The starting design is a 112-residue nanobody that sits across the strands of a gammaproteobacterial DUF4426 domain-containing protein and reaches onto the neighbouring helices. All structures here are predicted, and the binding outcomes are computed from their interfaces rather than measured.

Target: MRVALSILLSLCLLGTAQAEQKQRFGNYDVHYSIVNTTFLKPDVAKAYGITRGDDRFILNISVRELQADGSDVARKSEVSGTVFNLIHRKSLDFQEIDERDAIYYIAQFTADNKEMLDFTLSIKPDSSARSYKLQFNKKLYTGK

Starting nanobody: EVQLVESGGGLVQAGGSLRLSCVASGITLSIFFLAWYRQPPGNERDWVATIFFGKPTYADSVKGRFTVSRDNAKNTLYLQMNSLEPEDTATYYCWDPSKDIWGQGTLVTVSS

Co-folded model of the target and the binder:
Amino acid sequence: MRVALSILLSLCLLGTAQAEQKQRFGNYDVHYSIVNTTFLKPDVAKAYGITRGDDRFILNISVRELQADGSDVARKSEVSGTVFNLIHRKSLDFQEIDERDAIYYIAQFTADNKEMLDFTLSIKPDSSARSYKLQFNKKLYTGK
Amino acid sequence: EVQLVESGGGLVQAGGSLRLSCVASGITLSIFFLAWYRQPPGNERDWVATIFFGKPTYADSVKGRFTVSRDNAKNTLYLQMNSLEPEDTATYYCWDPSKDIWGQGTLVTVSS
């Protein structure tokens, strides 16, 4: 009996599914993440007009266009959307933060502890004729 | 699966320098806010530095000695530590606050 087990273990490690906060649309990867505002230092939050609070969060969107050489580049985009808590649907107000090799779209929102929120976003990269719809849900935990 | 792997720790004499690395997989650093924390032996984890939208911030105890940076092409967060003191001895962690995920840590020992 030859050592098939070690080969299977190596293949399992290489083939493990990855949990990712992104979705691909054609040649674009749209990345999304949520951070509680209490992570931000007060002066950083103030610089971006972010109100800190245990029930206050930011949604960050970044659009990356895949290149033929396997790299990606940041793309300016039109970003809009809503957040829904099973009772109320509210519009998200995005601001653009343009850094050297990164472009962010951030929106502030509130949530109760353990609240499940549904996000529906429209994203149109400047290099695309199409808008893309990004939908996801997230359970939020307050800082207390 | 999102993973953070720290490296670059070791034994160094007081006044020396080390550069720590945190390699991310399953996420792209250009869109995430990462922080460096450290846990001195027998103590709680303390915040060290954060990079947020390209803007670094530092704990007072390390300001002017430590520099955080990132290399988006390598998906790597760095902590350059200069003028190390014995009080900097700790296990250093990178942290993803959006998923509440910690790396395994890398030990830094600063001898007198």
């Amino acid at each position: 009996m030859r050592v098939a087990l070690s080969i299977l273990l190596s293949l399992c490690l290489l083939g493990t599914a990855q949990a990712e906060q992104k979705q691909r649309f054609g040649n674009y990867d749209v990345h999304y993440s949520i951070v509680n505002t209490t992570f931000l230092k007060p002066d950083v939050a103030k610089a971006y007009g972010i109100t800190r609070g245990d029930d206050r969060f930011i949604l960050n969107i970044s659009v990356r266009e895949l290149q033929a050489d396997g790299s990606d580049v940041a793309r300016k985009s039109e970003v809009s959307g809503t957040v829904f808590n099973l009772i109320h649907r509210k519009s998200l107000d995005f601001q653009e933060i343009d850094e050297r090799d990164a472009i962010y779209y951030i929106a502030q929102f509130t949530a109760d502890n353990k609240e499940m929120l549904d996000f529906t976003l429209s994203i149109k990269p400047d290099s695309s004729a199409r808008s893309y719809k990004l939908q996801f849900n997230k359970k939020l935990y307050t800082g207390k | 699966e999102v993973q953070l792997v720290e490296s670059g720790g070791g034994l160094v004499q007081a006044g020396g320098s080390l550069r720590l690395s945190c390699v991310a997989s399953g996420i792209t650093l250009s869109i995430f806010f990462l922080a460096w924390y450290r846990q001195p032996p027998g103590n709680e984890r303390d915040w060290v530095a954060t990079i947020f939208f390209g803007k670094p911030t530092y704990a007072d105890s390390v300001k002017g000695r430590f520099t955080v940076s990132r290399d988006n092409a390598k998906n790597t967060l760095y902590l350059q530590m200069n003028s190390l003191e014995p009080e900097d001895t700790a296990t250093y962690y990178c942290w993803d606050p959006s998923k509440d995920i910690w790396g395994q840590g890398t030990l830094v020992t600063v001898s007198s």

Numbering is sequential along each chain, with no antibody scheme applied. CDR1 lies over target strand residues H31, S33, N60 and S62. In CDR2, F52 and F53 cover a hydrophobic patch that includes target L40, V44, Y48, I58, Y104 and I106. The binder's F33, W95 and P97 gather around target F39.

## Trial 1: I31R/F33G/S98A

In the parent, meaning the best design so far, I31 rests against target H31 and S62, F33 meets V35 and F39, and S98 only grazes the surface. Predicted affinity declines with these substitutions. The variant has no reliable placement, so the contacts cannot show which substitution is responsible.

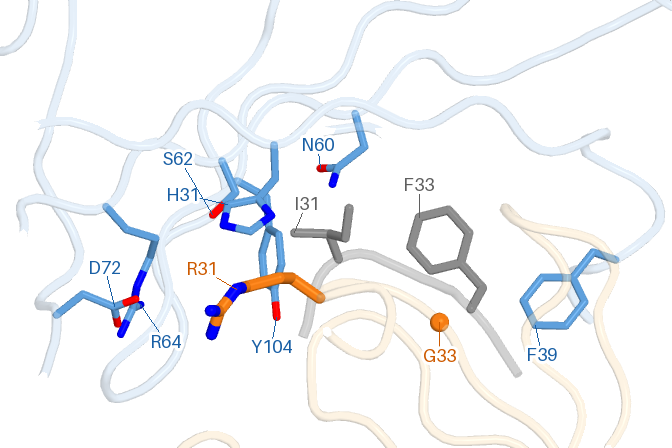
I31R and F33G near target H31, F39, N60 and S62, with old side chains gray, new ones orange and target residues blue. The close-ups each come from a single predicted structure, whose polar contacts are dashed; only those that persist from model to model count as bonds in the text.

## Trial 2: S30D/T57R/S98T

The backbone of binder S30 hydrogen-bonds to target Y104, while T57 brushes target K41 and V44 and S98 makes only light contact. The computed consequence for complex formation is a loss. The binding geometry is again uncertain, leaving the cause open, and the starting design remains the parent.

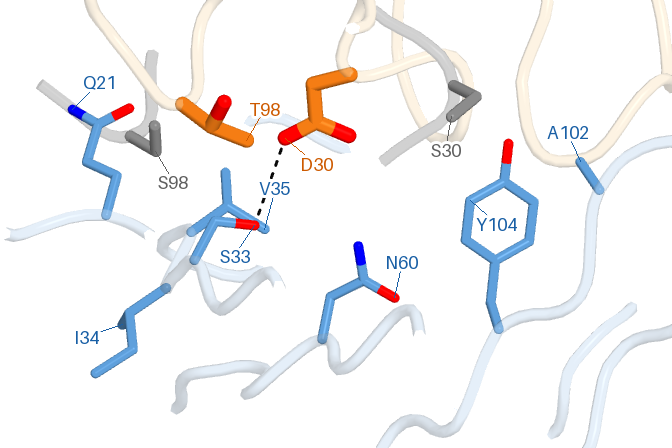
S98T and S30D with target Q21, S33, I34, V35 and Y104.

## Trial 3: F52M/G54L/P97T

Binder F52 nestles among target L40, V44, Y48 and I58, G54 skims E99, and P97 leans on F39. With these substitutions, the complex is expected to be far less stable. No dependable pose emerges. Removing rings from both hydrophobic contacts is a plausible cause, but their effects cannot be separated from that of G54L.

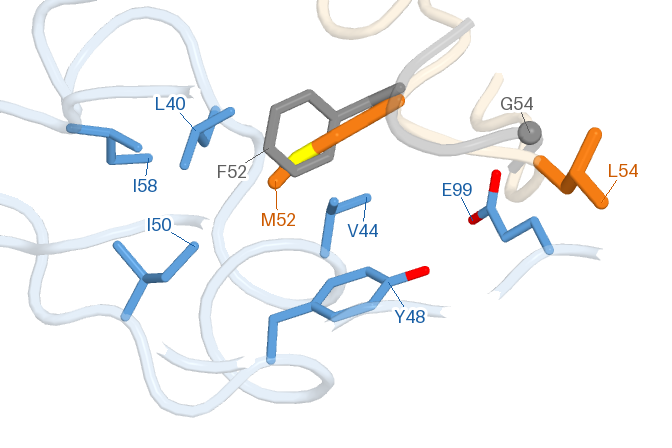
F52M and G54L with target L40, V44, Y48, I58 and E99.

## Trial 4: F33G

The ring of binder F33 lies against target V35 and F39. By the model's reckoning, the F33G variant is a stronger binder than the parent, and it becomes the new parent.

G33 makes no consistent contact, but the nanobody shifts. Binder F32 reaches target I58, F52 trades V44 for F39, and T28 gains a hydrogen bond to E20. The bulky ring probably keeps its neighbours from seating well, so a side chain can touch the target and still be a net cost. Trial 1 includes this same substitution, which points to its companions as the problem there.

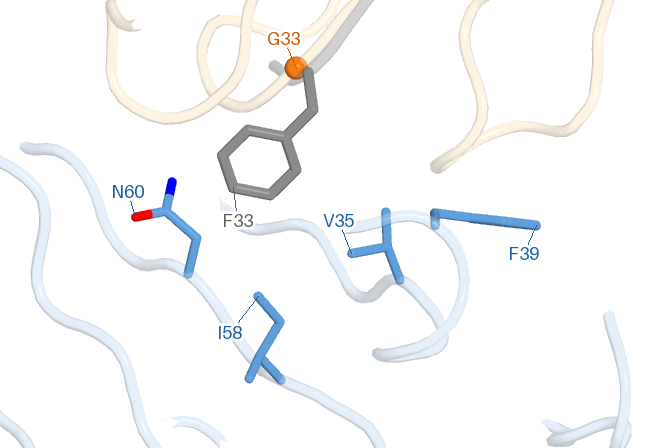
F33G with target V35, F39, I58 and N60.

## Trial 5: I31N

Binder I31 presses against target H31 and S62. Relative to the parent, I31N weakens the predicted association. The asparagine only brushes these residues, and the hydrogen bonds from binder T28 to target E20 and from S98 to Q21 disappear. In this setting, it seems to give up isoleucine's packing without sitting well enough to form hydrogen bonds in return.

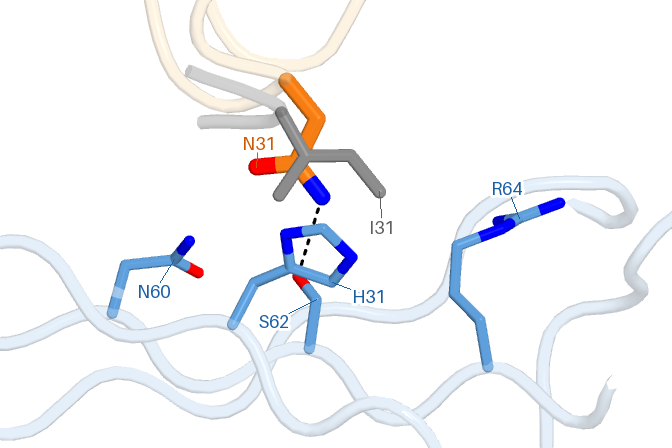
I31N with target H31, N60, S62 and R64.

## Trial 6: I31N/L34G/F53L

The parent's I31 still contacts target H31 and S62, L34 has no regular partner, and F53 spans Y48, I50, I97, Y104 and I106. In this variant, modelled recognition of the target is better, and all three substitutions carry forward.

N31 now hydrogen-bonds to target S33, N60 and S62 and to the backbone of H31 and N60. The smaller L53 keeps target Y48 and Y104, while binder I27 and T28 settle against Q21. An amide both donates and accepts hydrogen bonds, which suits this polar strand surface, but it needs precise geometry. Since I31N alone is unfavourable, trimming position 34, position 53 or both probably lets it move into place.

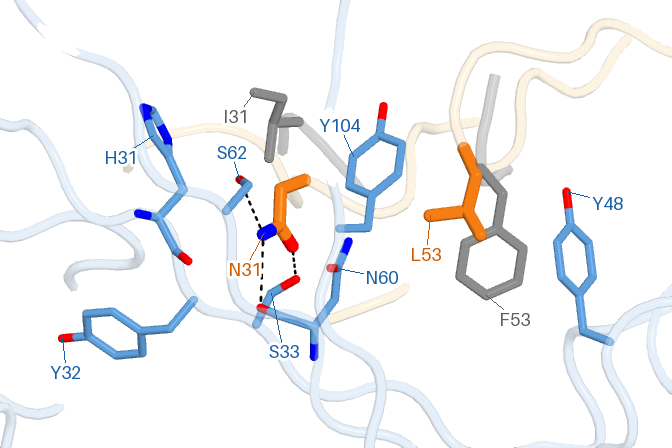
I31N and F53L with target H31, S33, Y48, N60, S62 and Y104.

## Trial 7: I27V/F52Y/L53Y

Binder I27 touches target A19 and Q21, F52 sits among F39, L40, V44 and Y48, and L53 meets Y48 and Y104. Predicted affinity falls far below the parent's.

Y53 actually broadens its contacts and hydrogen-bonds to target N60, and Y52 bonds to the backbone of F39. However, Y52 stops packing against F39 and Y48, V27 disengages, and binder T28 loses its hold on target Q21 and K22. The new bonds apparently fail to repay those losses, though no single substitution can be blamed.

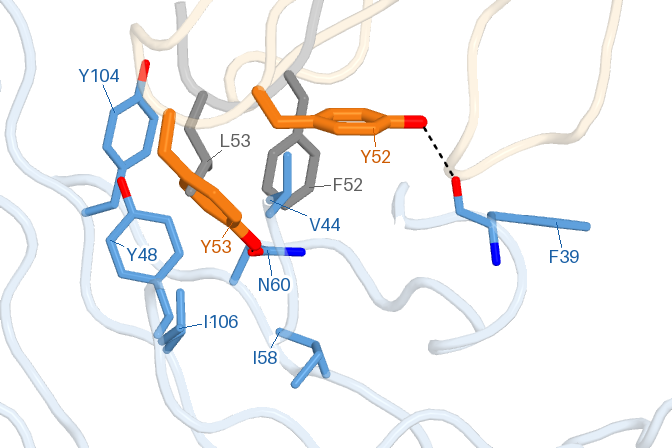
L53Y and F52Y with target F39, V44, Y48, N60 and Y104.

## Trial 8: T28F

Binder T28 lies against target Q21 and K22, with its backbone hydrogen-bonded to Q21. For complex formation, T28F is a predicted loss. F28 contacts target E20 and K22, but the Q21 bond is gone, as are backbone bonds from binder N31 to target S33 and from S98 to K138. A large ring at this polar edge likely nudges the loops out of position.

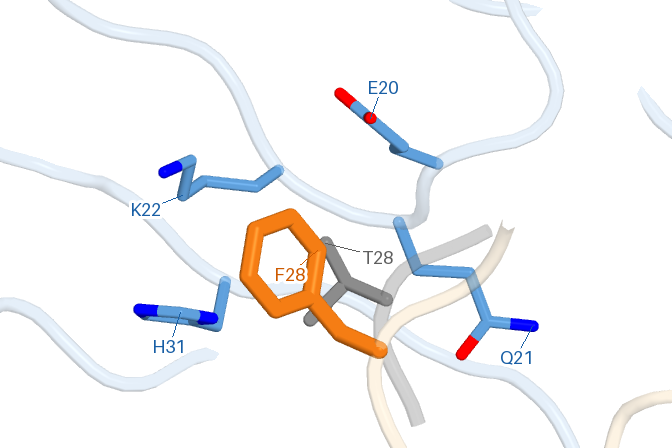
T28F with target E20, Q21, K22 and H31.

## Trial 9: G54S

Binder G54 makes only glancing contact with target Y104. Once the binder acquires G54S, the complex is expected to be more stable, and the substitution is kept.

S54 hydrogen-bonds to target E99 through both backbone and hydroxyl, while binder K55 loses its salt bridge to that residue. Binder F52 also picks up target I58, and R70 bonds to Y104. A short donor may hold the carboxylate at less entropic cost than a flexible lysine.

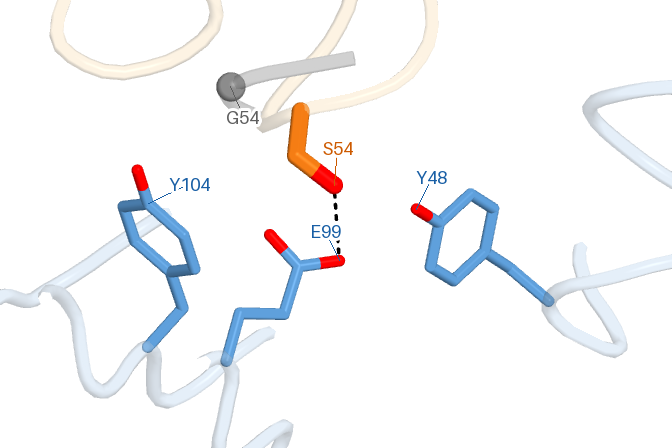
G54S with target Y48, E99 and Y104.

## Trial 10: N31R

Binder N31 centres the hydrogen-bond network with target H31, S33, N60 and S62. N31R weakens the computed association relative to the parent. Arginine engages only target H31, and binder T28, S30 and S98 lose hydrogen bonds too. It is probably too long for a site where asparagine can lie close to the strands.

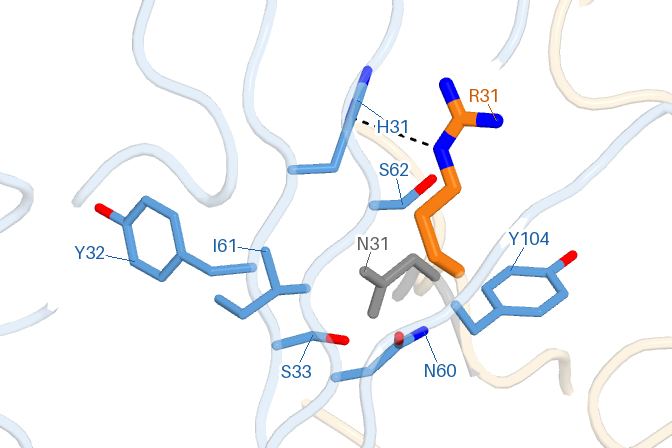
N31R with target H31, S33, N60 and S62.

## Trial 11: W95Y

Binder W95 rests on target F39. The model rates the W95Y variant about as good a binder as the parent. Tyrosine makes the same contact, suggesting that either aromatic ring is enough here. The parent keeps W95.

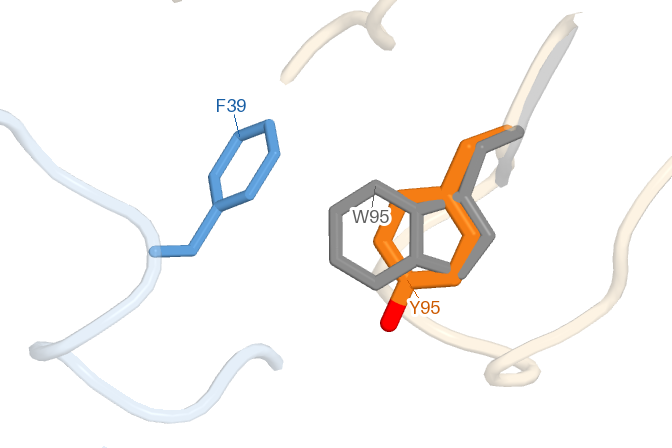
W95Y with target F39.

## Trial 12: S30D/F32Y/I51T

Binder S30 hydrogen-bonds to target S33, and I51 just reaches F39. Binder F32 is embedded among target S33, I34, V35, I58, L59, N60 and I106. Predicted recognition is far poorer in this variant, and no trustworthy pose is found. Burying a hydroxyl in the largely nonpolar site of F32 could be costly, as could a charge at position 30, but neither is tested alone.

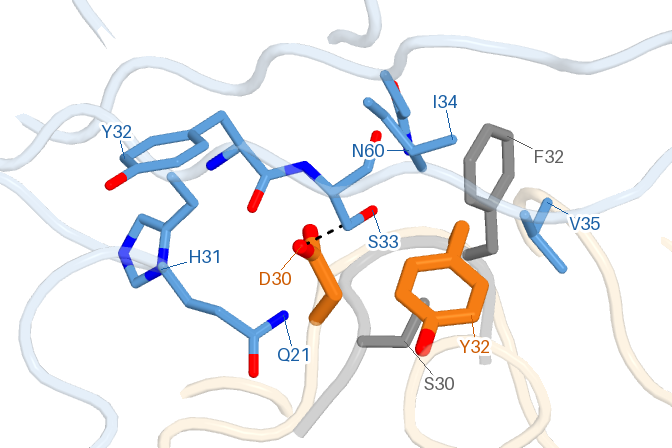
F32Y and S30D with target H31, S33, I34, V35 and N60.

## Trial 13: T28V/F32L/P97F

Binder T28 holds target E20, Q21 and K22, F32 fills its broad site on the strands, and P97 contacts V35 and F39. Computed affinity drops steeply from the parent's.

V28 scarcely reaches the target, and L32 keeps only target S33, V35 and N60. F97 retains proline's partners, but binder T50 and F52 come away from target F39. Leucine may underfill its site while the new ring crowds its neighbours, and the loosened edge at position 28 could add to the cost.

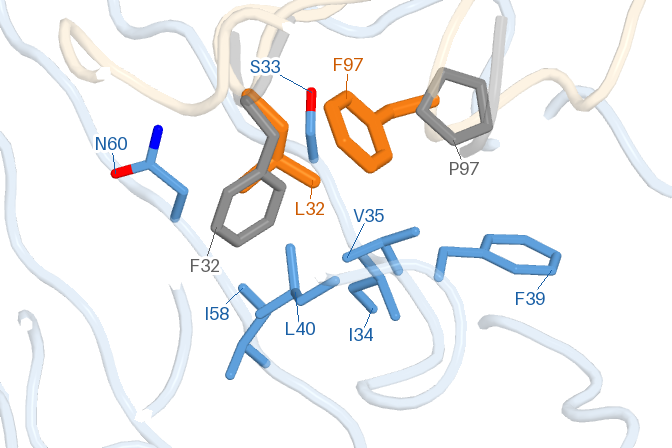
F32L and P97F with target S33, V35, F39, I58 and N60.

## Trial 14: N31R/L53F/S54G

Binder N31 anchors the polar network, L53 contacts target Y48, Y104 and I106, and S54 bonds to E99. The modelled effect on complex formation is a large loss. The variant cannot be placed with confidence, but the result fits trials 9 and 10, which favour serine at 54 and asparagine at 31. The share due to L53F is unknown.

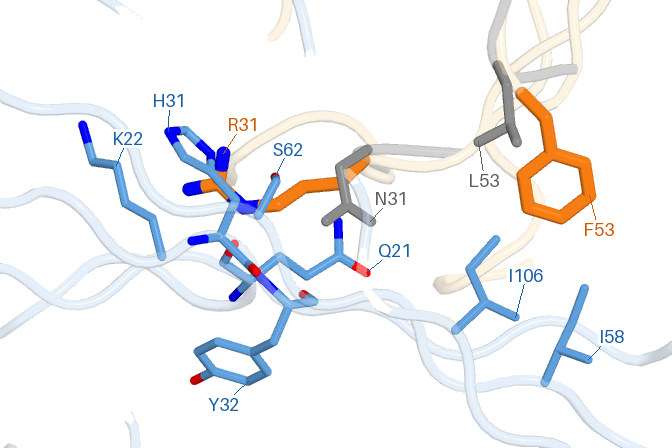
N31R and L53F, with the variant laid onto the parent's pose, near target H31, Y32, I58, S62 and I106.

## Trial 15: S30F

The hydroxyl of binder S30 hydrogen-bonds to target S33. With S30F, the complex is predicted to be less stable. F30 finds no lasting contact, and neighbouring N31 loses its bonds to target S33 and the H31 backbone. The small serine likely helps hold N31 in position.

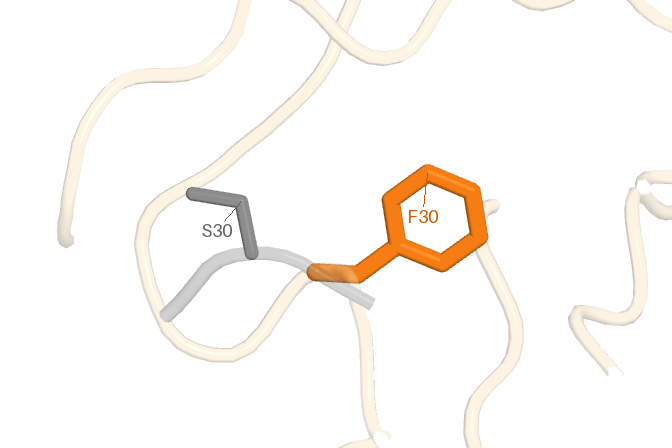
S30F, with the parent laid onto the variant's pose and no target residues drawn.

## What the predictions favour

The best design is the trial 9 variant, carrying I31N/F33G/L34G/F53L/G54S. It is predicted to bind far better than the start, and its interface is modelled with confidence.

Final nanobody: EVQLVESGGGLVQAGGSLRLSCVASGITLSNFGGAWYRQPPGNERDWVATIFLSKPTYADSVKGRFTVSRDNAKNTLYLQMNSLEPEDTATYYCWDPSKDIWGQGTLVTVSS

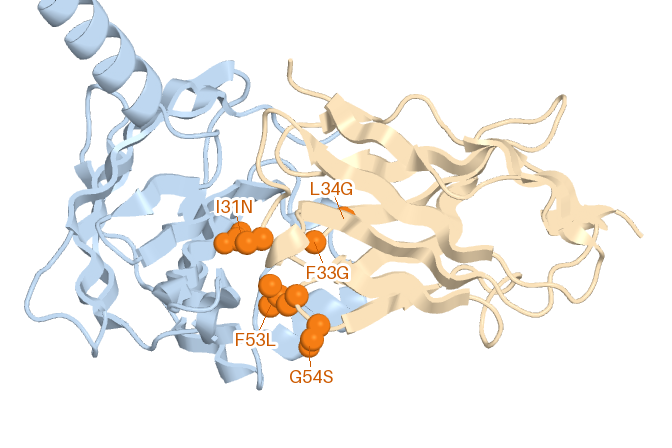
The whole final complex, with the target pale blue, the binder pale orange and side chains that differ from the start as orange spheres.

Against the target's polar residues, the predictions favour short hydrogen-bonding side chains. Binder N31 engages target H31, S33, N60 and S62, supported by S30, although this network appears only once L34G/F53L is present. Binder T28 holds the E20 to K22 edge, S54 pairs with E99, and S98 bonds to S33, I34 and K138.

The hydrophobic surface favours phenylalanine at binder position 32, over target V35, I58 and I106, and at 52, against F39, L40, V44 and Y48. Binder L53 covers target Y48 and Y104, while P97 and an aromatic at 95, either tryptophan or tyrosine, flank target F39. Glycine at 33 appears to give this arrangement room.

The predictions argue against phenylalanine at binder positions 28, 30 or 33 and arginine at 31. Aspartate at 30 and replacements for F32, F52 or P97 also look risky, though that evidence comes only from combined substitutions.